Student: The target is the bleomycin resistance protein from Achromobacter: MNFQITVSSIEPLLDALSEAGWPLYLAPEEKWYRSNAVELGVRQFLVQDPDGYLVRFSAKVGERKCWAAVVDK

The starting nanobody is: QVQLAETGGGLVQPGGARTLSCAASESITSLIALGWYRQAPGKPRELVAEIYSFGIAIYGDSLKGRFTISRDNAANTVNLQMNNLAPEDTALYYCNAKIFSSGSMSNYWGQGTQVTVSS

The predicted pose of the binder on its target:
Amino acid sequence: MNFQITVSSIEPLLDALSEAGWPLYLAPEEKWYRSNAVELGVRQFLVQDPDGYLVRFSAKVGERKCWAAVVDK
Amino acid sequence: QVQLAETGGGLVQPGGARTLSCAASESITSLIALGWYRQAPGKPRELVAEIYSFGIAIYGDSLKGRFTISRDNAANTVNLQMNNLAPEDTALYYCNAKIFSSGSMSNYWGQGTQVTVSS
Repeated sequence: MNFQITVSSIEPLLDALSEAGWPLYLAPEEKWYRSNAVELGVRQFLVQDPDGYLVRFSAKVGERKCWAAVVDK
Repeated sequence: QVQLAETGGGLVQPGGARTLSCAASESITSLIALGWYRQAPGKPRELVAEIYSFGIAIYGDSLKGRFTISRDNAANTVNLQMNNLAPEDTALYYCNAKIFSSGSMSNYWGQGTQVTVSS
């Protein structure tokens, strides 16, 4: 089981974790999800907290129209 | 159930400084995150600063350097030092705590404390 925390940007977290030497569980990735007539883009990563729980940090990075993509497939 | 109490708000002159304090009903060492958000009239609530259990702090855009968040474990408070305040910093400032309990993450909010920077 993991927990998700939504943030405005993951970059400050990545920088601070790197400076502290705290390893990531899953490296940053960009994912796009369908939401109504658009796709929502997020950047996310996983880290283990001090008690071993997996924490997903996720930040919205954009929206794009998906009508053409939906029509093609 | 985490209860949060903010203090330190009020009227301040441009260029001035102010420290906000948030007292928690639970030990702050048991929280995943503790921090500050703010909301000005007609605007969405935005992150000001937050300390995570990992020992790292993050800040809202362009606030690092002017604002500094710190924990005081002895007083069981999180404090926000705000420097060089400007009218655009006028907002209701909320304390927020994040805790994992019973298989889920919960957010707790204080009532907020008003900071007003006079023009």

Tutor: All structures and effects here come from computed predictions, and real binding may differ.

Student: Numbering sequentially, the first nanobody mutant has Tyr52 to Ala, Ser53 to Thr, Ile58 to Leu and Gly103 to Pro. In CDR2, Tyr52 touches target Leu13 and Phe57, and Ile58 touches Pro12 and Leu13; the others make marginal contact. What happens?

Tutor: It scores below the start, with no reliable placement. Losing the ring may uncover a hydrophobic patch, but four substitutions obscure the cause.

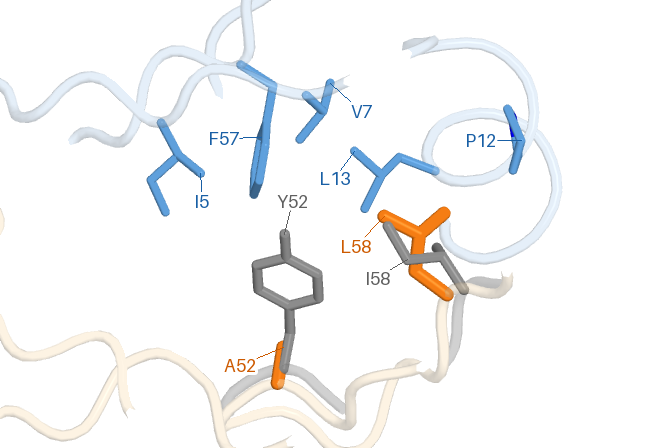
Ile58 to Leu and Tyr52 to Ala, overlaid on the earlier pose near target Pro12, Leu13 and Phe57, with old side chains gray, new ones orange and target residues blue. Throughout, dashed lines are the polar contacts of just the one model drawn; only those that persist from model to model count as bonds in the text.

Student: What about Tyr52 to Glu, Ile58 to Gly, Phe100 to Trp and Ser104 to Lys? In CDR3, Phe100 meets target Phe3, Tyr53 and Val55, while Ser104 grazes Phe3.

Tutor: Predicted binding is reduced, and the pose is uncertain. Glutamate and glycine probably cover hydrophobic surface poorly.

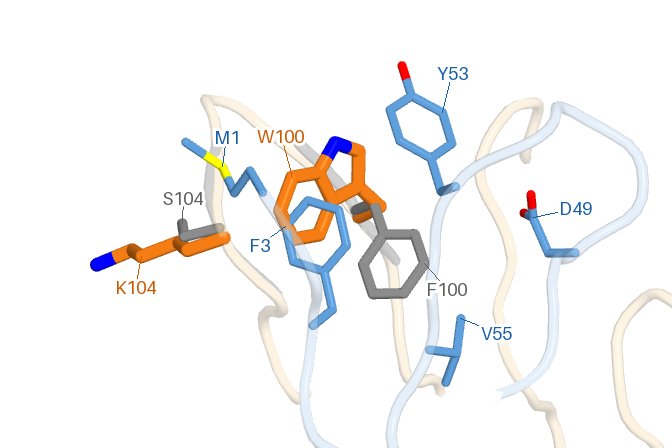
Phe100 to Trp and Ser104 to Lys, overlaid near target Phe3 and Val55.

Student: And Ile32 to Trp, in CDR1, which brushes target Ile5 and Asp49?

Tutor: The predicted effect is negative. No dependable complex emerges; perhaps the indole is too bulky.

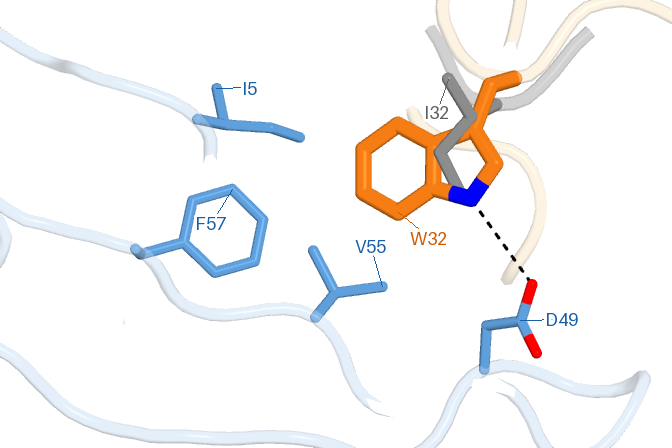
Ile32 to Trp beside target Ile5 and Asp49.

Student: Next come Tyr52 to Phe, Phe54 to Asn, Ile58 to Leu and Gly103 to Lys. CDR2's Phe54 contacts target Leu17, Trp22, Val47, Asp49, Pro50 and Phe57.

Tutor: This mutant is inferior by the score, its position unresolved. Polar asparagine in that largely hydrophobic pocket is one suspect.

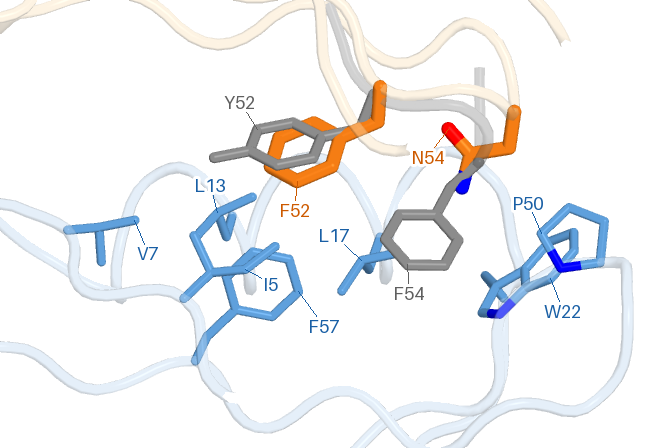
Phe54 to Asn and Tyr52 to Phe, overlaid near target Trp22 and Phe57.

Student: How about Phe100 to Tyr with Ser104 to Gly, both beside target Phe3?

Tutor: It scores above the start and becomes the template, the design we build on. Tyr100 keeps the ring's contacts and hydrogen-bonds to target Asp49, which may help, though glycine could contribute.

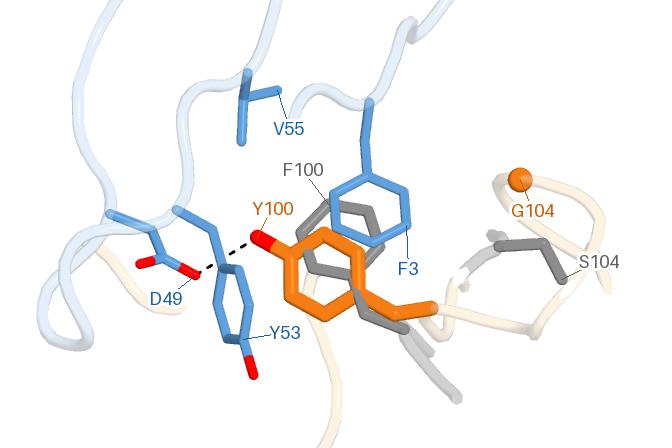
Phe100 to Tyr and Ser104 to Gly near target Phe3 and Asp49.

Student: What does Tyr52 to Ile do alone, against target Leu13 and Phe57?

Tutor: Predicted binding is greatly reduced, with no trustworthy pose. Hydrophobicity seems insufficient; tyrosine's flat shape or reach may matter.

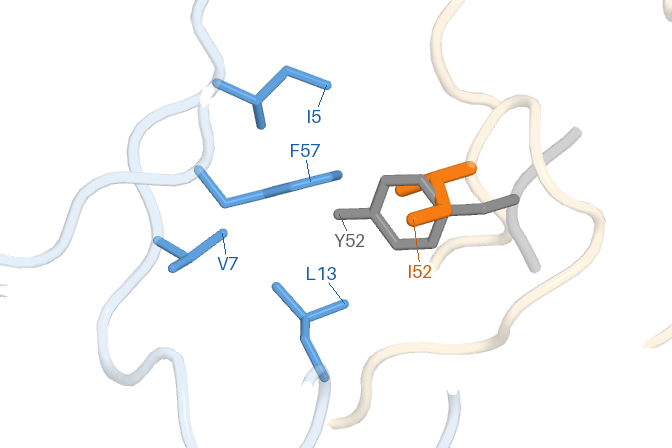
Tyr52 to Ile beside target Leu13 and Phe57.

Student: Consider Phe54 to Leu, in the target's Trp22 pocket, with Tyr100 to Ser, at the hydrogen bond to target Asp49.

Tutor: That scores far below the template. Two rings go at once, possibly costing too much packing, but the uncertain pose cannot show which matters.

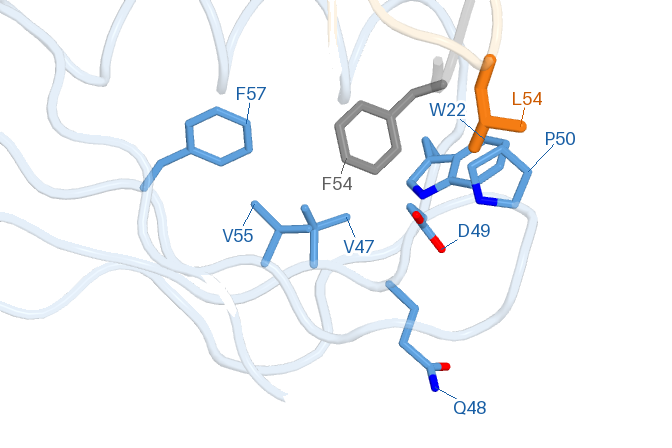
Phe54 to Leu, overlaid near target Trp22 and Phe57.

Student: And Ile32 to Met, at the edge of target Ile5, with Phe54 to Asn in the pocket?

Tutor: A much weaker binder is expected, without a settled placement. Burying an amide may be costly; methionine's share is unknown.

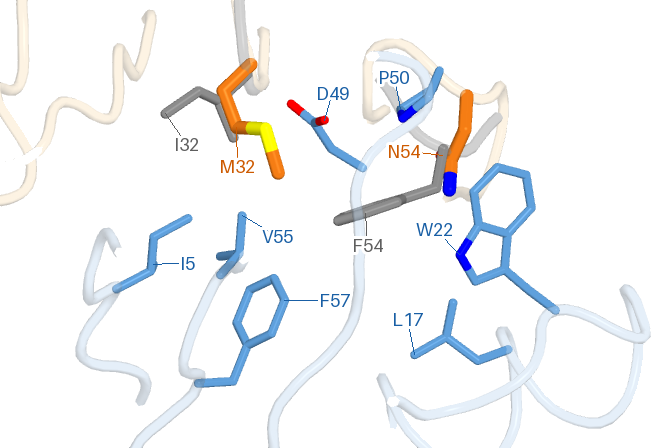
Phe54 to Asn and Ile32 to Met, overlaid near target Trp22 and Ile5.

Student: Phe54 to Tyr adds just a hydroxyl between target Trp22 and Phe57. What follows?

Tutor: The predicted effect is strongly negative, and the pose becomes unreliable. The pocket probably lacks room or a partner for that hydroxyl.

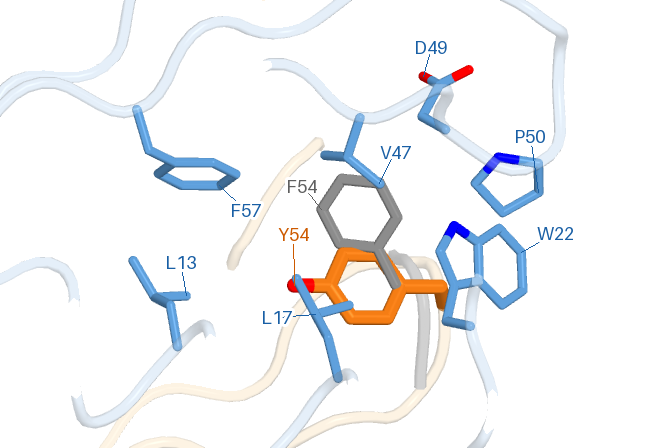
Phe54 to Tyr near target Trp22, Val47 and Phe57.

Student: Now take Tyr52 to Asn, Ile56 to Leu, Tyr100 to Val and Ser101 to Thr. Ile56 rests against the target's helical Ala16 and Leu17; Ser101 skims Phe3.

Tutor: It scores below the template and cannot be placed reliably. Losing Tyr52 may be enough to explain that.

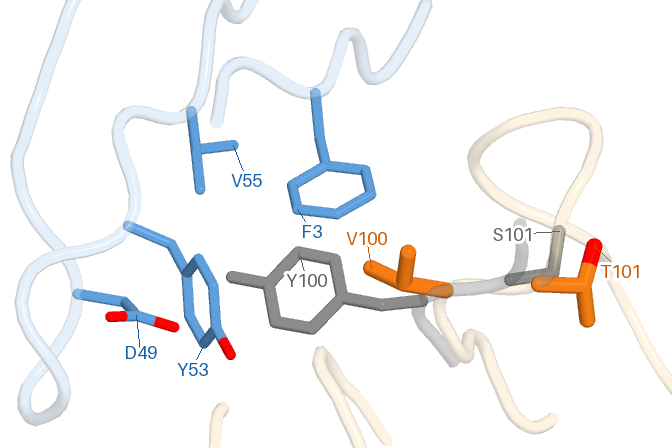
Tyr100 to Val and Ser101 to Thr, overlaid near target Phe3 and Asp49.

Student: What of Tyr52 to Trp and Phe54 to His, both bordering target Phe57?

Tutor: By the score it is far inferior, with a doubtful pose. Both stay aromatic, but tryptophan may crowd the site and histidine may be too polar.

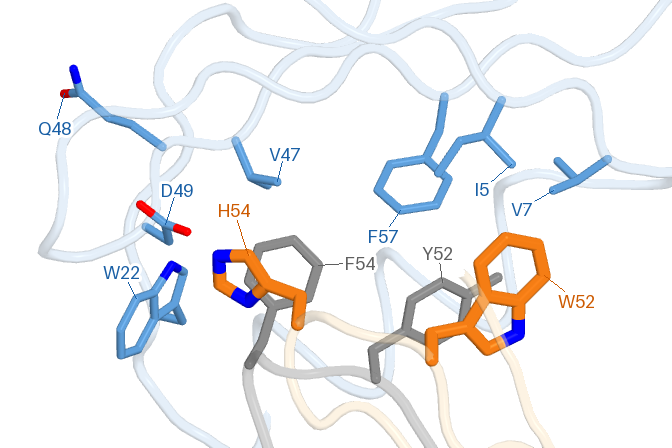
Phe54 to His and Tyr52 to Trp around target Phe57.

Student: And Tyr52 to Arg with Lys98 to Ile? CDR3's Lys98 lies against target Ile5.

Tutor: Predicted binding is sharply reduced. No convincing complex forms, plausibly because arginine brings charge to the target's Leu13 patch.

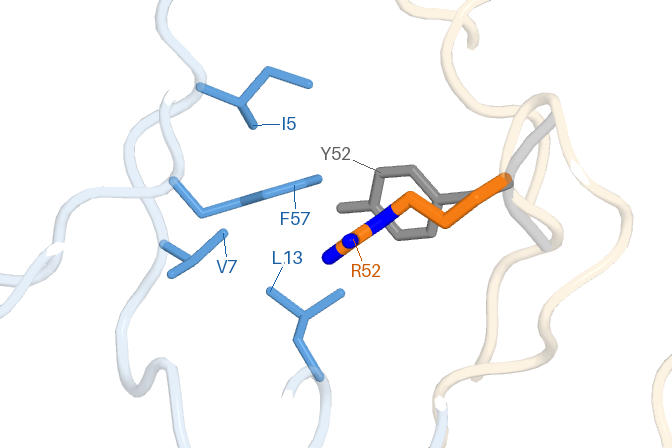
Tyr52 to Arg, overlaid near target Leu13 and Phe57.

Student: Suppose we combine Phe54 to Asn, Ile56 to Trp, Lys98 to Trp and Tyr100 to Val, spanning the contacts from target Trp22 to Phe3.

Tutor: The mutant scores far below the template, its placement unclear. A polar pocket residue and two bulky additions could each interfere.

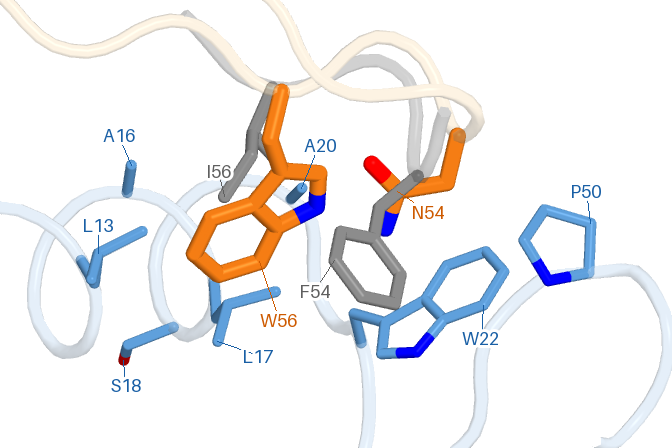
Phe54 to Asn and Ile56 to Trp, overlaid near target Leu17 and Trp22.

Student: How does Phe54 to Met, in the pocket, fare with Gly104 to Ser, near target Phe3?

Tutor: Predicted binding is about unchanged, so the template stays. Met54 reaches target Leu17, Trp22, Val47, Asp49 and Phe57, suggesting a flexible hydrophobic chain can replace the ring. Ser104 has no lasting contact, and Tyr100 loses its hydrogen bond.

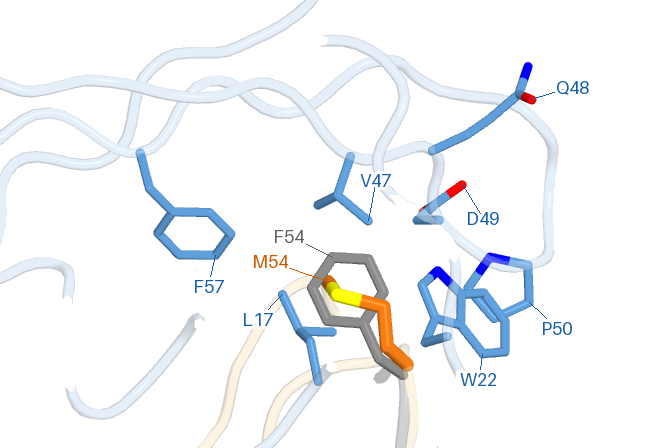
Phe54 to Met among target Leu17, Trp22 and Phe57.

Student: What about Ser53 to Tyr? That serine touches target Pro50.

Tutor: The predicted effect is positive, and this becomes the template. The binder's Tyr53 meets target Phe3 and hydrogen-bonds to Asp49, while Tyr100 loses that bond. Ile32, Tyr52 and Ile56 gain contacts as Phe54 gives some up. The longer side chain probably supplies packing and a polar anchor together.

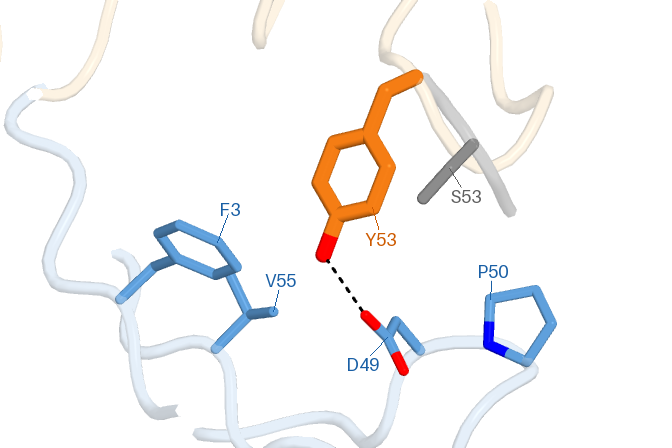
Ser53 to Tyr near target Phe3 and Asp49.

Student: Then Ile32 to Thr with Phe54 to Asn? Ile32 now touches target Phe3 and Ile5; Phe54 touches Trp22, Pro50 and Phe57.

Tutor: It is expected to be a far weaker binder, lacking a credible pose. Both substitutions put polar groups against hydrophobic surface, a likely penalty.

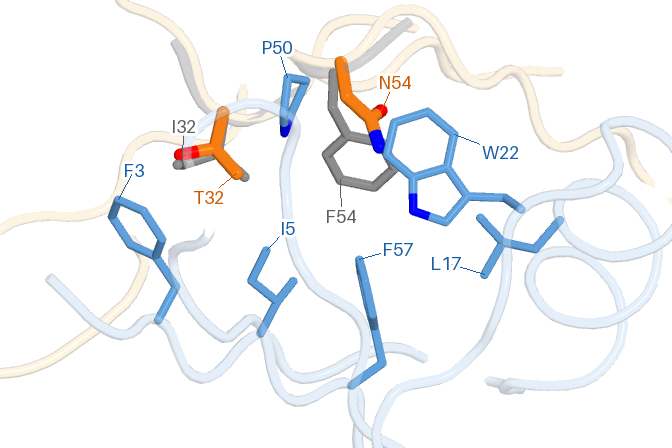
Phe54 to Asn and Ile32 to Thr, overlaid near target Trp22 and Ile5.

Student: And Ile32 to Leu, at that same spot, with Ile99 to Val, which has no regular target contact?

Tutor: This is superior by the score and becomes the template. Leu32 keeps the same partners and Val99 gains none, so the contacts don't explain the gain.

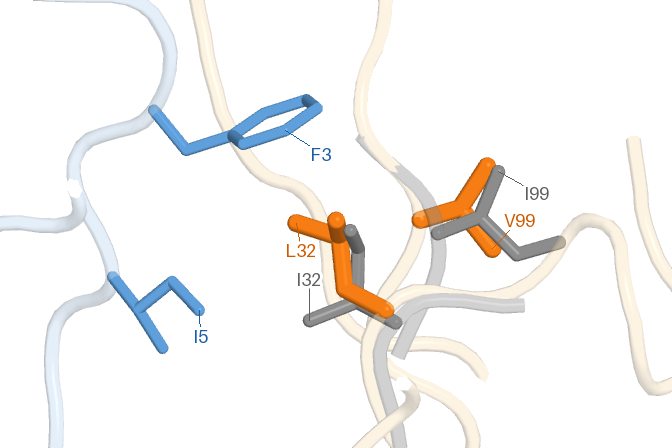
Ile32 to Leu and Ile99 to Val, with target Phe3 and Ile5.

Student: Next are Tyr53 to Thr, Phe54 to Leu, Lys98 to Pro and Tyr100 to Ala. Their target partners include Asp49, Trp22, Ile5 and Phe3, respectively.

Tutor: Predicted binding is heavily reduced, leaving the pose uncertain. Threonine may not reach Asp49, and proline may distort CDR3.

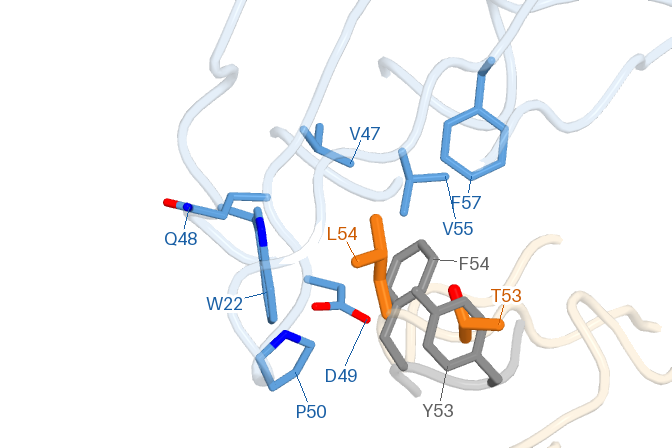
Phe54 to Leu and Tyr53 to Thr, overlaid near target Trp22 and Asp49.

Student: What about Phe54 to Ile, Tyr100 to Ala, Gly104 to Ser and Met105 to Gln? Phe54 occupies the pocket, Tyr100 touches only target Phe3, Gly104 is free, and Met105 touches target Ile5 and Thr6.

Tutor: It scores above the template, and all four are kept. Ile54 holds the pocket contacts and adds target Asp49, while Gln105 hydrogen-bonds to the backbone of target Thr6. Ala100 and Ser104 sit clear, and Lys98 leaves target Ile5. The binder's Tyr52 and Tyr53 gain contacts, perhaps making the ring at 100 dispensable. No single substitution can take the credit.

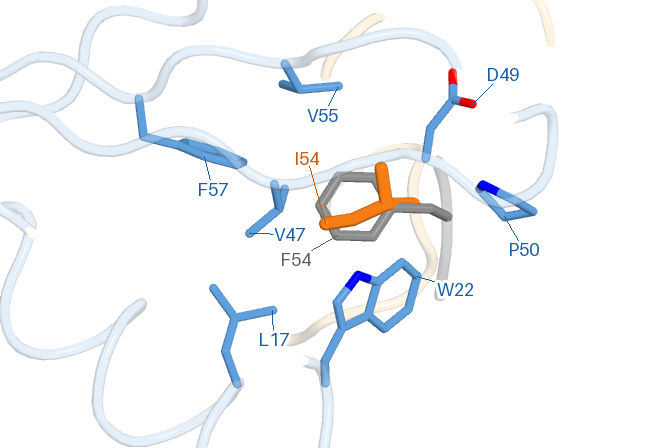
Phe54 to Ile among target Trp22, Asp49, Pro50 and Phe57.

Student: Which design is best overall?

Tutor: That last mutant, which scores far above the start and has a confidently predicted interface: QVQLAETGGGLVQPGGARTLSCAASESITSLLALGWYRQAPGKPRELVAEIYYIGIAIYGDSLKGRFTISRDNAANTVNLQMNNLAPEDTALYYCNAKVASSGSQSNYWGQGTQVTVSS

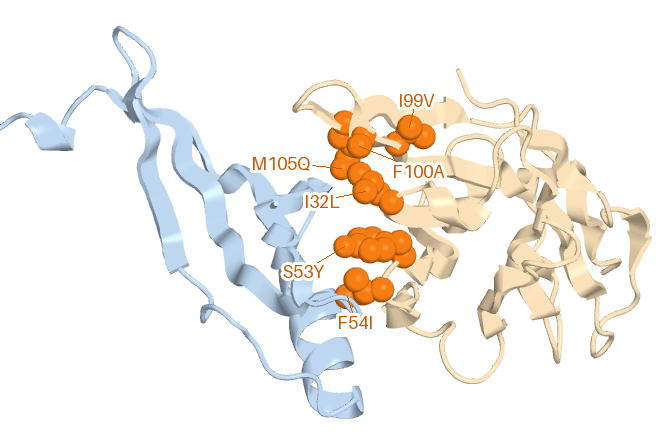
The final complex, with the target pale blue, the binder pale orange and side chains that differ from the start as orange spheres.

Student: What does this target want from a binder?

Tutor: The predictions favor hydrophobic coverage, mostly from CDR2, with a few polar anchors. Tyr52 covers target Ile5, Val7, Leu13 and Phe57; every mutant replacing it scores lower, though only isoleucine is tried alone. The binder's Tyr53 provides a ring and a hydrogen bond to target Asp49. Position 54 suits a nonpolar side chain, such as Phe, Met or Ile, against target Trp22 and Phe57, although both leucine mutants, which carry other substitutions, score poorly.

Around these, aliphatic Leu32, Ile56 and Ile58 cover the target's strand and helix residues. Gln105 bonds to the target backbone, and framework Lys64 forms a salt bridge with target Glu19, though neither is tested alone. The predictions argue against polar groups at 54, tryptophan at 32 and giving up Tyr52.